A glutamine flanked by glycines, on a loop beside a patch of hydrophobic side chains, marked the site examined here. The target was a Peptidase S12 Pab87-related C-terminal domain-containing protein from Bacteroidota, possibly just one domain of it, and the binder was an antibody Fv. Every structure and binding effect described here was computed, and none was measured.

Target sequence: MRVIGSLSKVYNFKGLYRSRVFKNSTVDTATLQSYTGKYEISPGRILSITREKAQLYAQATGQGKVPLFAEEQNKFYLKVAPVELEFVKNDKGEIILCRIYQNGILDAKRVE

Starting heavy and light chains: VH: QVQLQQSGPELVKPGASVKISCKASGYTITDYWTSWVKQRPGEGPEWIGRIYAGEGDTSSTGKFKDKATLTADKSSNTAYIHLSSLTSEDSAVYFCARIGFLTGIDYWGQGTTLTVSS VL: DIQMTQSPASLSASVGEAVTITCRLSENVYGWLAWYQQKQGKSPQLLVYRADKLVEGVPSRFSGSGSGTQFSLKINSLQPEDFGTYYCQHYFDTYYTFGGGTKLEIK

Computed backbone of the complex, before any changes:
């Protein structure tokens, strides 16, 4: 298992107030797989979460497919945008939504 | 930092073709759609189309379908617009722009002035 | 095609006044709407996305609002640096159409 957090990049974008070092985590493929699916942001806008080996990706309708990097077991960030994604479970342990942190919070409910 | 650097101004004759470049830095062009926008003097911006360099997918408005061809080169992190059969109607500033994550266009190139003159 | 009507086309106001610019669309875009400011000779700059989210660094005197088919950009207490042209744009579907613009001149 490679510990990416000790070699992680610090990113800081102009006009963005995120200037902290993200703590990278390693997440096993079974856990990553449990996050895959489609999450509805709004009618006509779906956030698709996919996995290729140990790499998770996010793609919103009409937008590019971007790699996600683990900050915690259920929390991921983008390296080139001030966005974090959190996979939220219900009381039964089922992933029910992807919470998007971007200038506030936007909850995308799981639909697949 | 995110930056889009476009090629310099062009002065061309009617009937010619031109290729405008847009080099991205601070991010990998295959991770985002790159759009192109035309703006004639005194007019509002007009959206031409977009390219997703990761898959080579393009879409453009019908007005520009036969006028503009969008391409990208992953190895140089550069997007291109090729404009053909130029007329005076094509004289404008052309912008490349990144389509951000859930934001619309978040970063713009500096623009490239195209002058089509007889 | 989603039709966009931006009004007014031009507007003149004094420093310290408040102004409102409106964008109407023929179809619901579910808040996937942006506002841009363009200074003469410069590229447009994103001010607001998702109808009401200010880009970091944009002064708080700017605010976006609206839903469905009608959206507004309000500028409270106008400053000299606020003159320029403002554009709305939806980014709901494949085509990212711009409004016709509002030229804001400061008296």
């Amino acid at each position: 298992m490679r510990v990416i957090g000790s070699l992680s990049k610090v990113y800081n974008f102009k006009g963005l107030y995120r200037s902290r070092v993200f703590k990278n985590s390693t997440v096993d493929t079974a856990t990553l797989q449990s996050y895959t699916g489609k999450y509805e942001i709004s009618p006509g806008r779906i956030l698709s979460i996919t996995r290729e080996k140990a790499q998770l990706y996010a793609q919103a309708t009409g937008q590019g497919k971007v790699p996600l990097f683990a900050e915690e077991q259920n929390k991921f960030y983008l390296k080139v945008a001030p966005v974090e994604l959190e996979f939220v479970k219900n009381d039964k342990g089922e992933i029910i939504l992807c919470r998007i942190y971007q200038n506030g919070i936007l909850d995308a409910k799981r639909v697949e | 930092q995110v930056q889009l650097q476009q090629s310099g101004p062009e002065l061309v004759k009617p009937g010619a073709s031109v290729k405008i470049s847009c080099k991205a830095s601070g991010y990998t062009i295959t991770d985002y759609w790159t759009s192109w926008v035309k703006q004639r003097p005194g007019e509002g911006p007009e959206w031409i189309g977009r390219i997703y360099a990761g898959e080579g997918d393009t879409s453009s408005t019908g007005k520009f379908k036969d006028k503009a061809t969008l391409t990208a080169d992953k190895s140089s992190n550069t997007a291109y617009i090729h404009l053909s059969s130029l007329t005076s109607e094509d004289s404008a500033v052309y912008f490349c722009a990144r389509i951000g994550f859930l934001t619309g266009i978040d970063y713009w190139g500096q623009g490239t002035t195209l002058t089509v003159s007889s | 095609d989603i039709q966009m009507t931006q009004s007014p086309a031009s507007l003149s106001a004094s420093v310290g006044e408040a102004v409102t610019i409106t964008c109407r669309l023929s179809e619901n875009v579910y808040g996937w709407l942006a506002w841009y400011q363009q200074k003469q000779g410069k590229s447009p700059q994103l001010l607001v996305y998702r109808a009401d989210k200010l880009v970091e660094g944009v002064p708080s005197r700017f605010s976006g609002s609206g839903s469905g088919t009608q959206f507004s950009l309000k500028i409270n207490s106008l400053q000299p640096e606020d003159f320029g042209t403002y554009y709305c744009q939806h980014y709901f579907d494949t085509y990212y159409t711009f409004g016709g613009g509002t030229k804001l001149e400061i008296k």

Numbering ran sequentially along each chain, without an antibody numbering scheme. Binder residues are labelled heavy or light, and each variant was built on and compared with the template, the best design up to that point.

At the start, heavy Trp33, Gly100 and Leu102 hydrogen-bonded to that glutamine, target Gln63. Heavy Phe101 lay against target Leu47, Leu78 and Val83, while the light chain met the target around Ile41 to Arg45 and at Asn103.

The first variant, heavy p.Asp31Tyr with heavy p.Tyr32Phe in CDR-H1, was superior by the score and became the template. Heavy Asp31 had only grazed target Gly64 to Pro67, whereas tyrosine rested on target Val66 and Pro67, nonpolar surfaces that plausibly suited a ring better than a carboxylate. Heavy Phe32 kept its predecessor's contact with target Val80. The pose shifted, bringing heavy Phe101 onto target Val66 and breaking the bond from heavy Gly100 to target Gln63. Neither substitution could be credited alone.

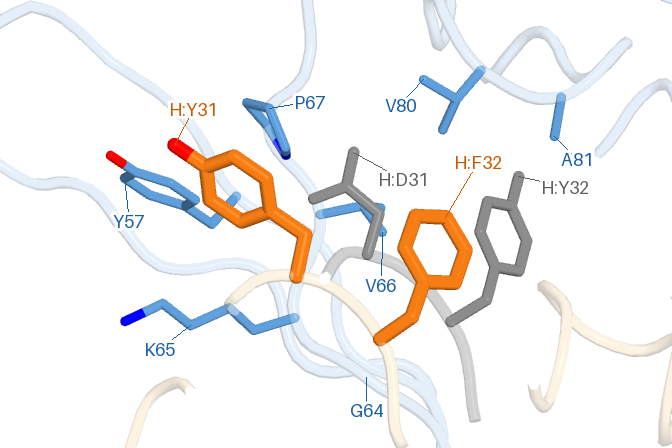
Heavy p.Asp31Tyr and p.Tyr32Phe near target Val66, Pro67 and Val80, with old side chains in gray, new ones in orange and target residues in blue. Throughout, dashed lines are the polar contacts of just the one model drawn; the text counts only contacts that most of the models share.

Light p.Tyr30Arg in CDR-L1, paired with light p.Leu54Asp in CDR-L2, was predicted to weaken binding and was dropped. Light Arg30 still touched target Pro43, and light Asp54 kept the backbone hydrogen bond to target Asn103 while adding a salt bridge to target Lys14. However, the binder moved, and light Arg50 lost its bond to the backbone of target Gln102 as light Phe92 left target Gly44. An exposed salt bridge often gains little over contact with water, and this one apparently could not offset the other changes.

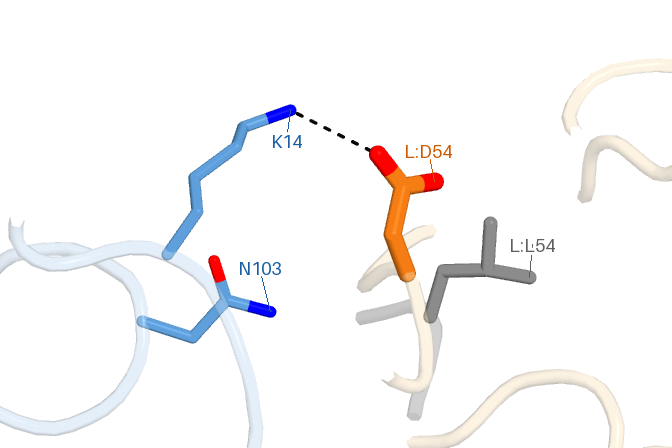
Light p.Leu54Asp with target Lys14 and Asn103.

The framework substitution light p.Tyr49Ser was far inferior by the score, so the template stood. The tyrosine had only brushed target Gln102 and Asn103 in the template, yet with serine no reliable pose emerged. Such faint contacts did not explain the loss, though the ring may have supported neighbouring binder loops.

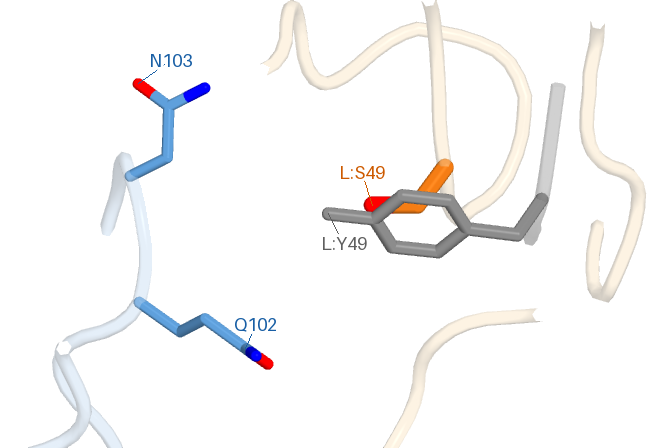
Light p.Tyr49Ser with target Gln102 and Asn103.

Heavy p.Gly54Ala, in CDR-H2, was predicted to strengthen binding and was carried forward. Neither residue held a lasting contact with the target, and the adjusted pose separated heavy Tyr31 from target Val66 and light Phe92 from target Gly44. The contacts therefore gave no reason for the gain. Alanine restricts the backbone more than glycine does and might have steadied the loop.

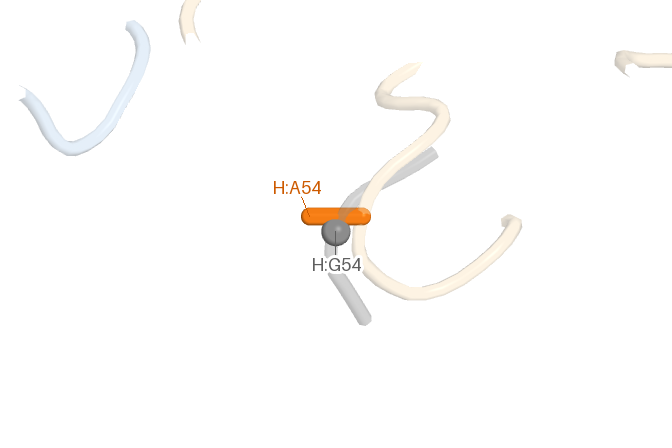
Heavy p.Gly54Ala, with no target residue close enough to draw.

In CDR-H3, heavy p.Ile99Asp proved superior by the score and joined the template. The isoleucine had skimmed target Gln63, and the aspartate made no consistent target contact. As the pose changed, neighbouring heavy Arg98 gained a hydrogen bond to the backbone of target Val80, suggesting an indirect benefit through the placement of the loop.

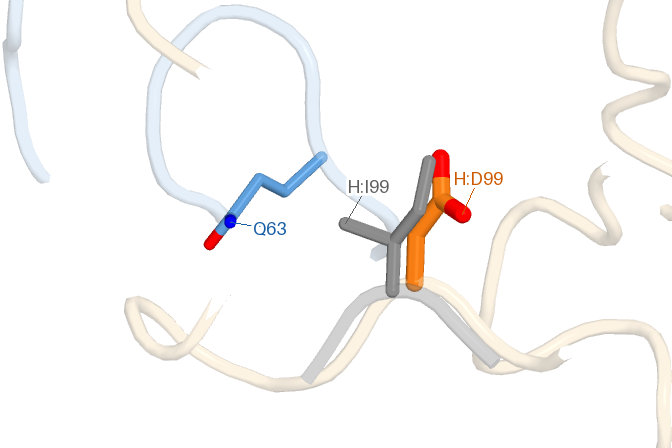
Heavy p.Ile99Asp with target Gln63.

Combining heavy p.Tyr52Phe in CDR-H2 with heavy p.Leu102Tyr in CDR-H3 was predicted to weaken binding greatly, and neither was kept. Heavy Tyr52 had lain on target Gly64 and hydrogen-bonded to the backbone of target Lys65. Heavy Leu102 had pressed against target Ile41 while its backbone bonded to target Gln63. The variant could not be placed with confidence. Losing a hydroxyl at one position or crowding the other could each have been responsible.

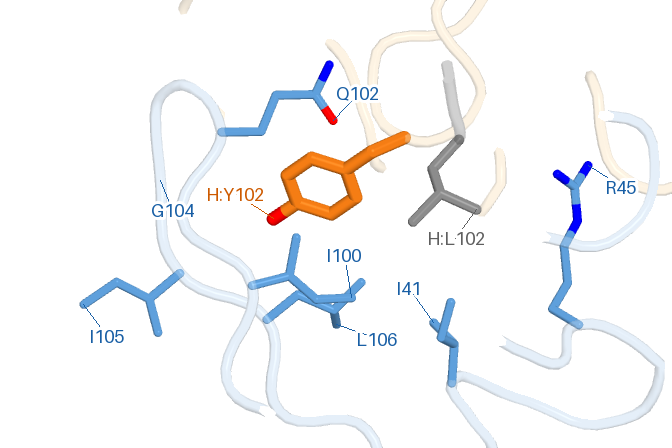
Heavy p.Leu102Tyr with target residues including Ile41, Arg45 and Ile100.

Heavy p.Tyr107Ile, at the end of CDR-H3, was about level by the score and was not adopted. The tyrosine's contact with target Gly5 disappeared, and a shift in pose also removed the bond from heavy Arg98 to target Val80. Neither interaction seemed essential, a caution against crediting that bond alone for the earlier gain.

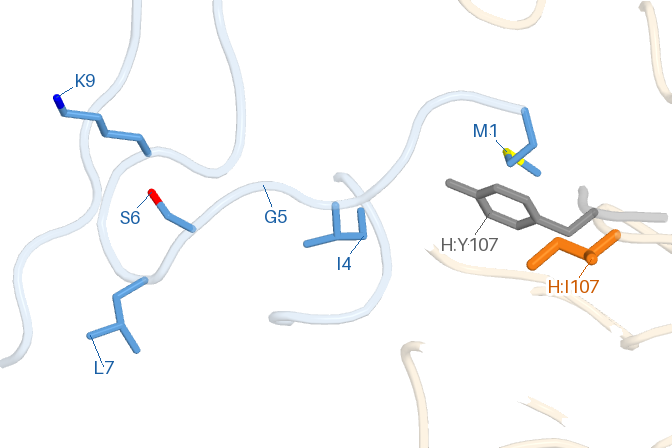
Heavy p.Tyr107Ile with target residues including Ile4, Gly5 and Ser6.

With light p.Val55Tyr in CDR-L2, predicted binding was essentially unchanged, and so the template stayed. Neither side chain engaged the target steadily. Elsewhere, heavy Tyr31 reached target Val80 and light Tyr49 lost a hydrogen bond to target Asn103. The extra bulk evidently found nothing useful to hold.

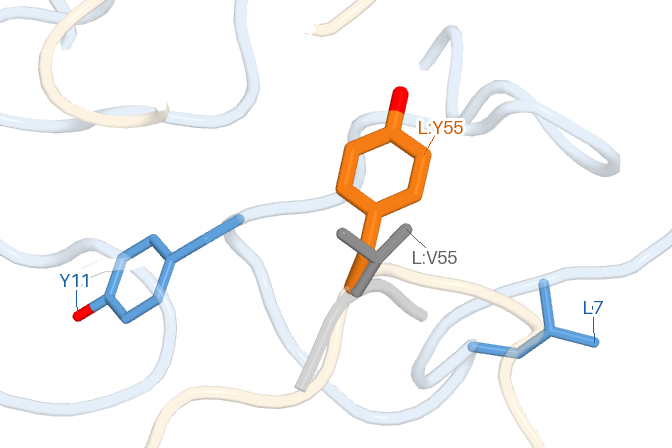
Light p.Val55Tyr with target Leu7 and Tyr11.

Light p.Trp32Pro, in CDR-L1, came out far inferior by the score and was discarded. The tryptophan had covered target Ile41 and Arg45 and hydrogen-bonded to target Ser42, and its replacement left no dependable pose. Proline offers neither the broad ring nor a hydrogen-bond donor, and it may also have distorted the loop.

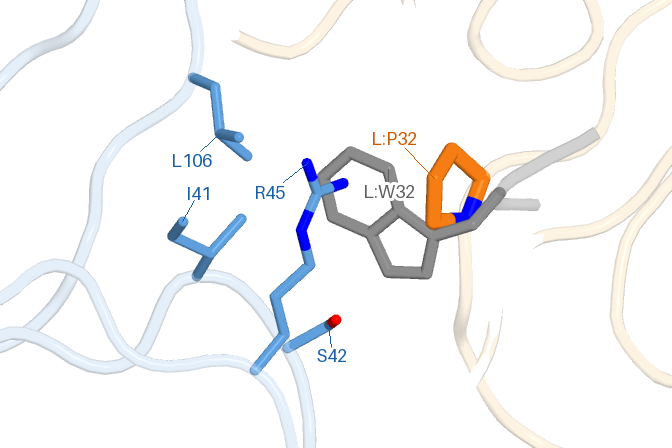
Light p.Trp32Pro with target Ile41, Ser42, Arg45 and Leu106.

For heavy p.Phe101Met in CDR-H3 together with light p.Phe92Ile in CDR-L3, the prediction was much weaker binding, and both were set aside. Heavy Phe101 had nestled among target Leu47, Val66, Leu78 and Val83, its backbone bonded to target Gln102, whereas light Phe92 had scarcely met target Pro43 and Arg45. The modelled pose became uncertain. Flexible methionine may have filled the hydrophobic patch less well than a rigid ring, but the pairing left that unproven.

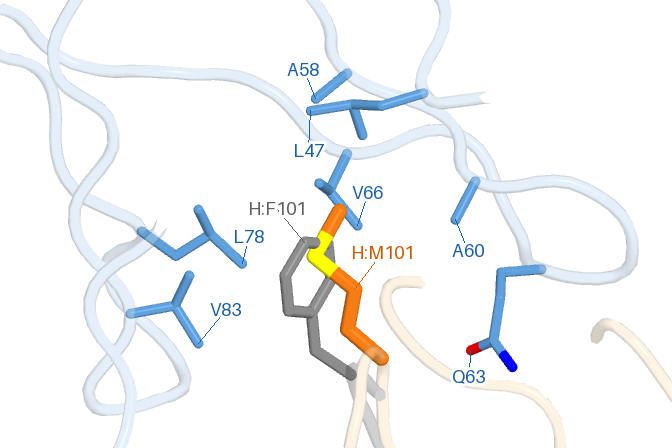
Heavy p.Phe101Met with target residues including Leu47, Val66, Leu78 and Val83.

A variant carrying heavy p.Gly100Gln in CDR-H3 and light p.Glu56Leu in CDR-L2 was far inferior by the score and went no further. Heavy Gly100 had regained its backbone bond to target Gln63 in the template, but glutamine lost it and leaned on target Ala81. Light position 56 traded a faint contact with target Tyr17 for faint ones with target Asn12 and Gly15. In the altered pose, heavy Phe101 reached target Ala58 and heavy Thr103 bonded to target Gln102, while heavy Arg98 and light Tyr49 lost their hydrogen bonds. A side chain replacing the glycine may have displaced the loop, although its effect was not isolated.

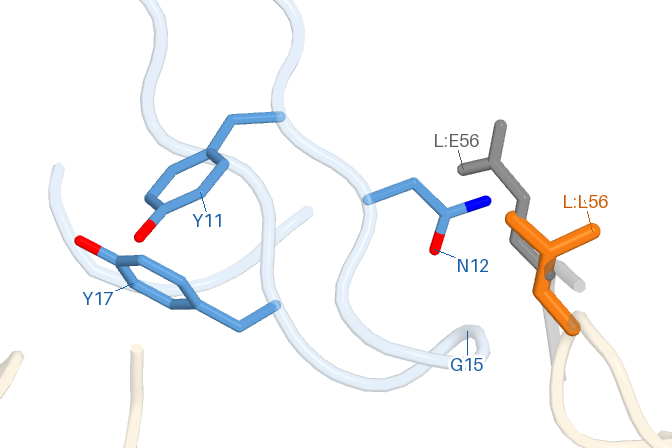
Light p.Glu56Leu with target Tyr11, Asn12, Gly15 and Tyr17.

Heavy p.Tyr52Leu, in CDR-H2, was predicted to weaken binding sharply and was rejected. Leucine preserved neither the packing on target Gly64 nor the bond to the backbone of target Lys65, and new contacts from heavy Tyr27 to target Val80 and heavy Tyr31 to target Tyr57 did not compensate. Both replacements tried here lacked the hydroxyl, consistent with a preference for a ring that can also hydrogen-bond.

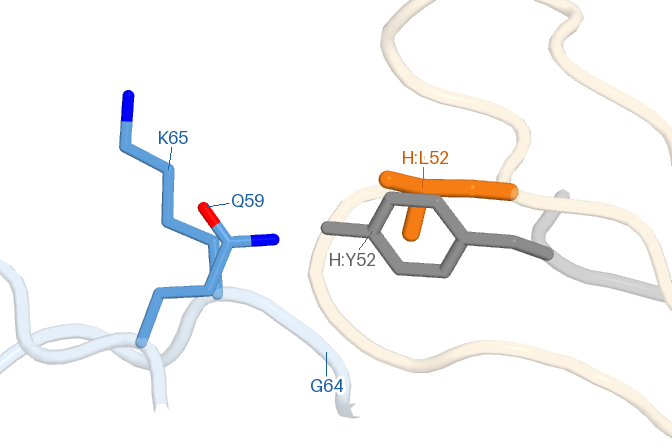
Heavy p.Tyr52Leu with target Gln59, Gly64 and Lys65.

By the score, light p.Leu54Tyr in CDR-L2 was inferior, leaving the template in place. The backbone bond to target Asn103 survived, as it had with aspartate. But the pose moved, detaching light Tyr49 and Lys53 from target Asn103 and light Arg50 from target Gln102. Both variants at this position loosened nearby contacts, so leucine may have helped to seat the loop.

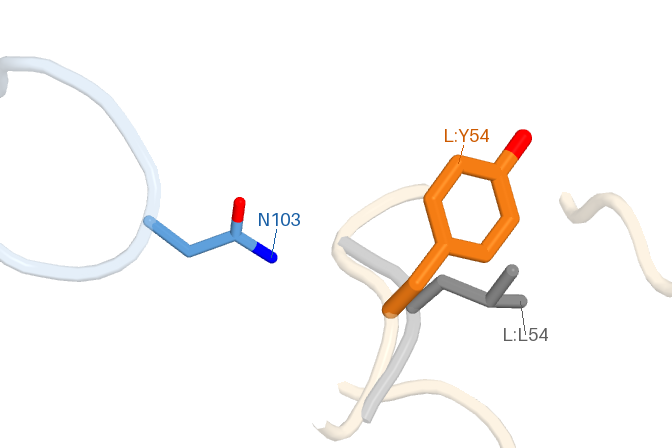
Light p.Leu54Tyr with target Asn103.

Heavy p.Thr28Ser in CDR-H1 and heavy p.Asp57Glu in CDR-H2 were together predicted to strengthen binding, and both entered the template. Neither position contacted the target steadily, before or after, but heavy Tyr27 and Tyr31 settled onto target Val80. These conservative changes may have acted through loop shape, and their separate contributions remained unknown.

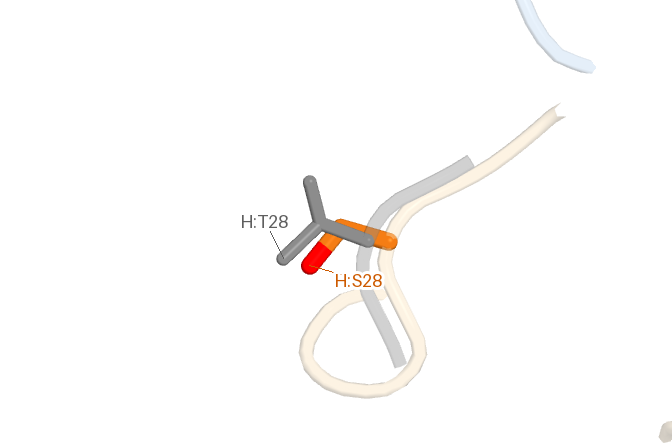
Heavy p.Thr28Ser, with no target residue near enough to draw.

Heavy p.Arg50Ile, in CDR-H2, was far inferior by the score and was not retained. Arginine had hydrogen-bonded to the backbone of target Gly62, which the shorter, nonpolar isoleucine could not do. Heavy Trp33 packed against that glycine instead, and the backbone of light Phe92 bonded to target Arg45, but these gains apparently could not replace the long polar side chain.

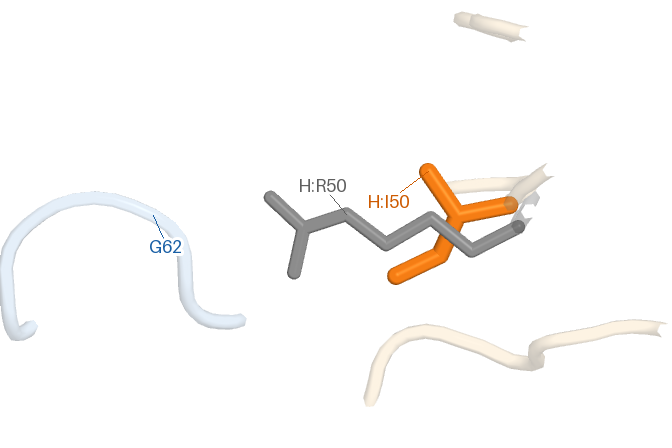
Heavy p.Arg50Ile with target Gly62.

The best design overall carried heavy p.Thr28Ser, p.Asp31Tyr, p.Tyr32Phe, p.Gly54Ala, p.Asp57Glu and p.Ile99Asp, with the light chain unchanged. It was far superior to the start by the score, and its interface was predicted with confidence.

Final heavy and light chains: VH: QVQLQQSGPELVKPGASVKISCKASGYSITYFWTSWVKQRPGEGPEWIGRIYAAEGETSSTGKFKDKATLTADKSSNTAYIHLSSLTSEDSAVYFCARDGFLTGIDYWGQGTTLTVSS VL: DIQMTQSPASLSASVGEAVTITCRLSENVYGWLAWYQQKQGKSPQLLVYRADKLVEGVPSRFSGSGSGTQFSLKINSLQPEDFGTYYCQHYFDTYYTFGGGTKLEIK

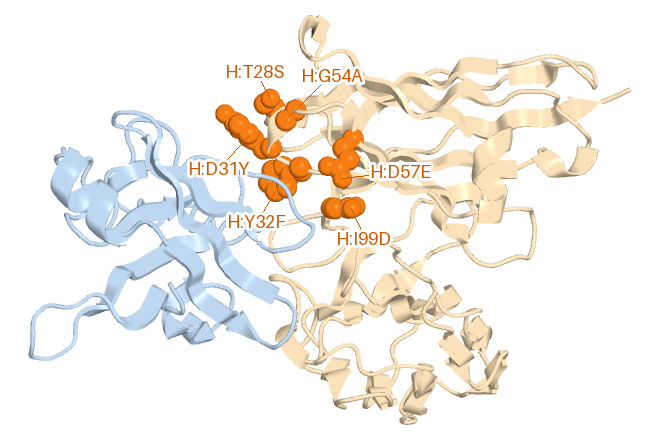
The whole final complex, with the target in pale blue, the binder in pale orange and side chains that differ from the start as orange spheres.

The predictions favored a hydrophobic centre ringed by hydrogen bonds, many involving backbone atoms. Heavy Phe101 supplied a ring for target Leu47, Val66, Leu78 and Val83, and heavy Gly100 and Leu102 presented their backbones to target Gln63, although these positions were tested only in paired substitutions. Single substitutions gave firmer support for a long donor at heavy Arg50 facing target Gly62, a hydroxyl-bearing ring at heavy Tyr52 over target Gly64 and Lys65, and a broad ring at light Trp32 against target Ile41 to Arg45. They also favored keeping light Tyr49 and Leu54 beside target Gln102 and Asn103.

Predicted gains came at the margins, with aromatic CDR-H1 side chains over target Val66, Pro67 and Val80 and with changes just outside the contact surface, such as heavy Ala54 and Asp99. The predictions argued against shrinking the contacting aromatics, removing groups that bonded to the target's backbone, or accepting a new peripheral contact at the cost of established ones.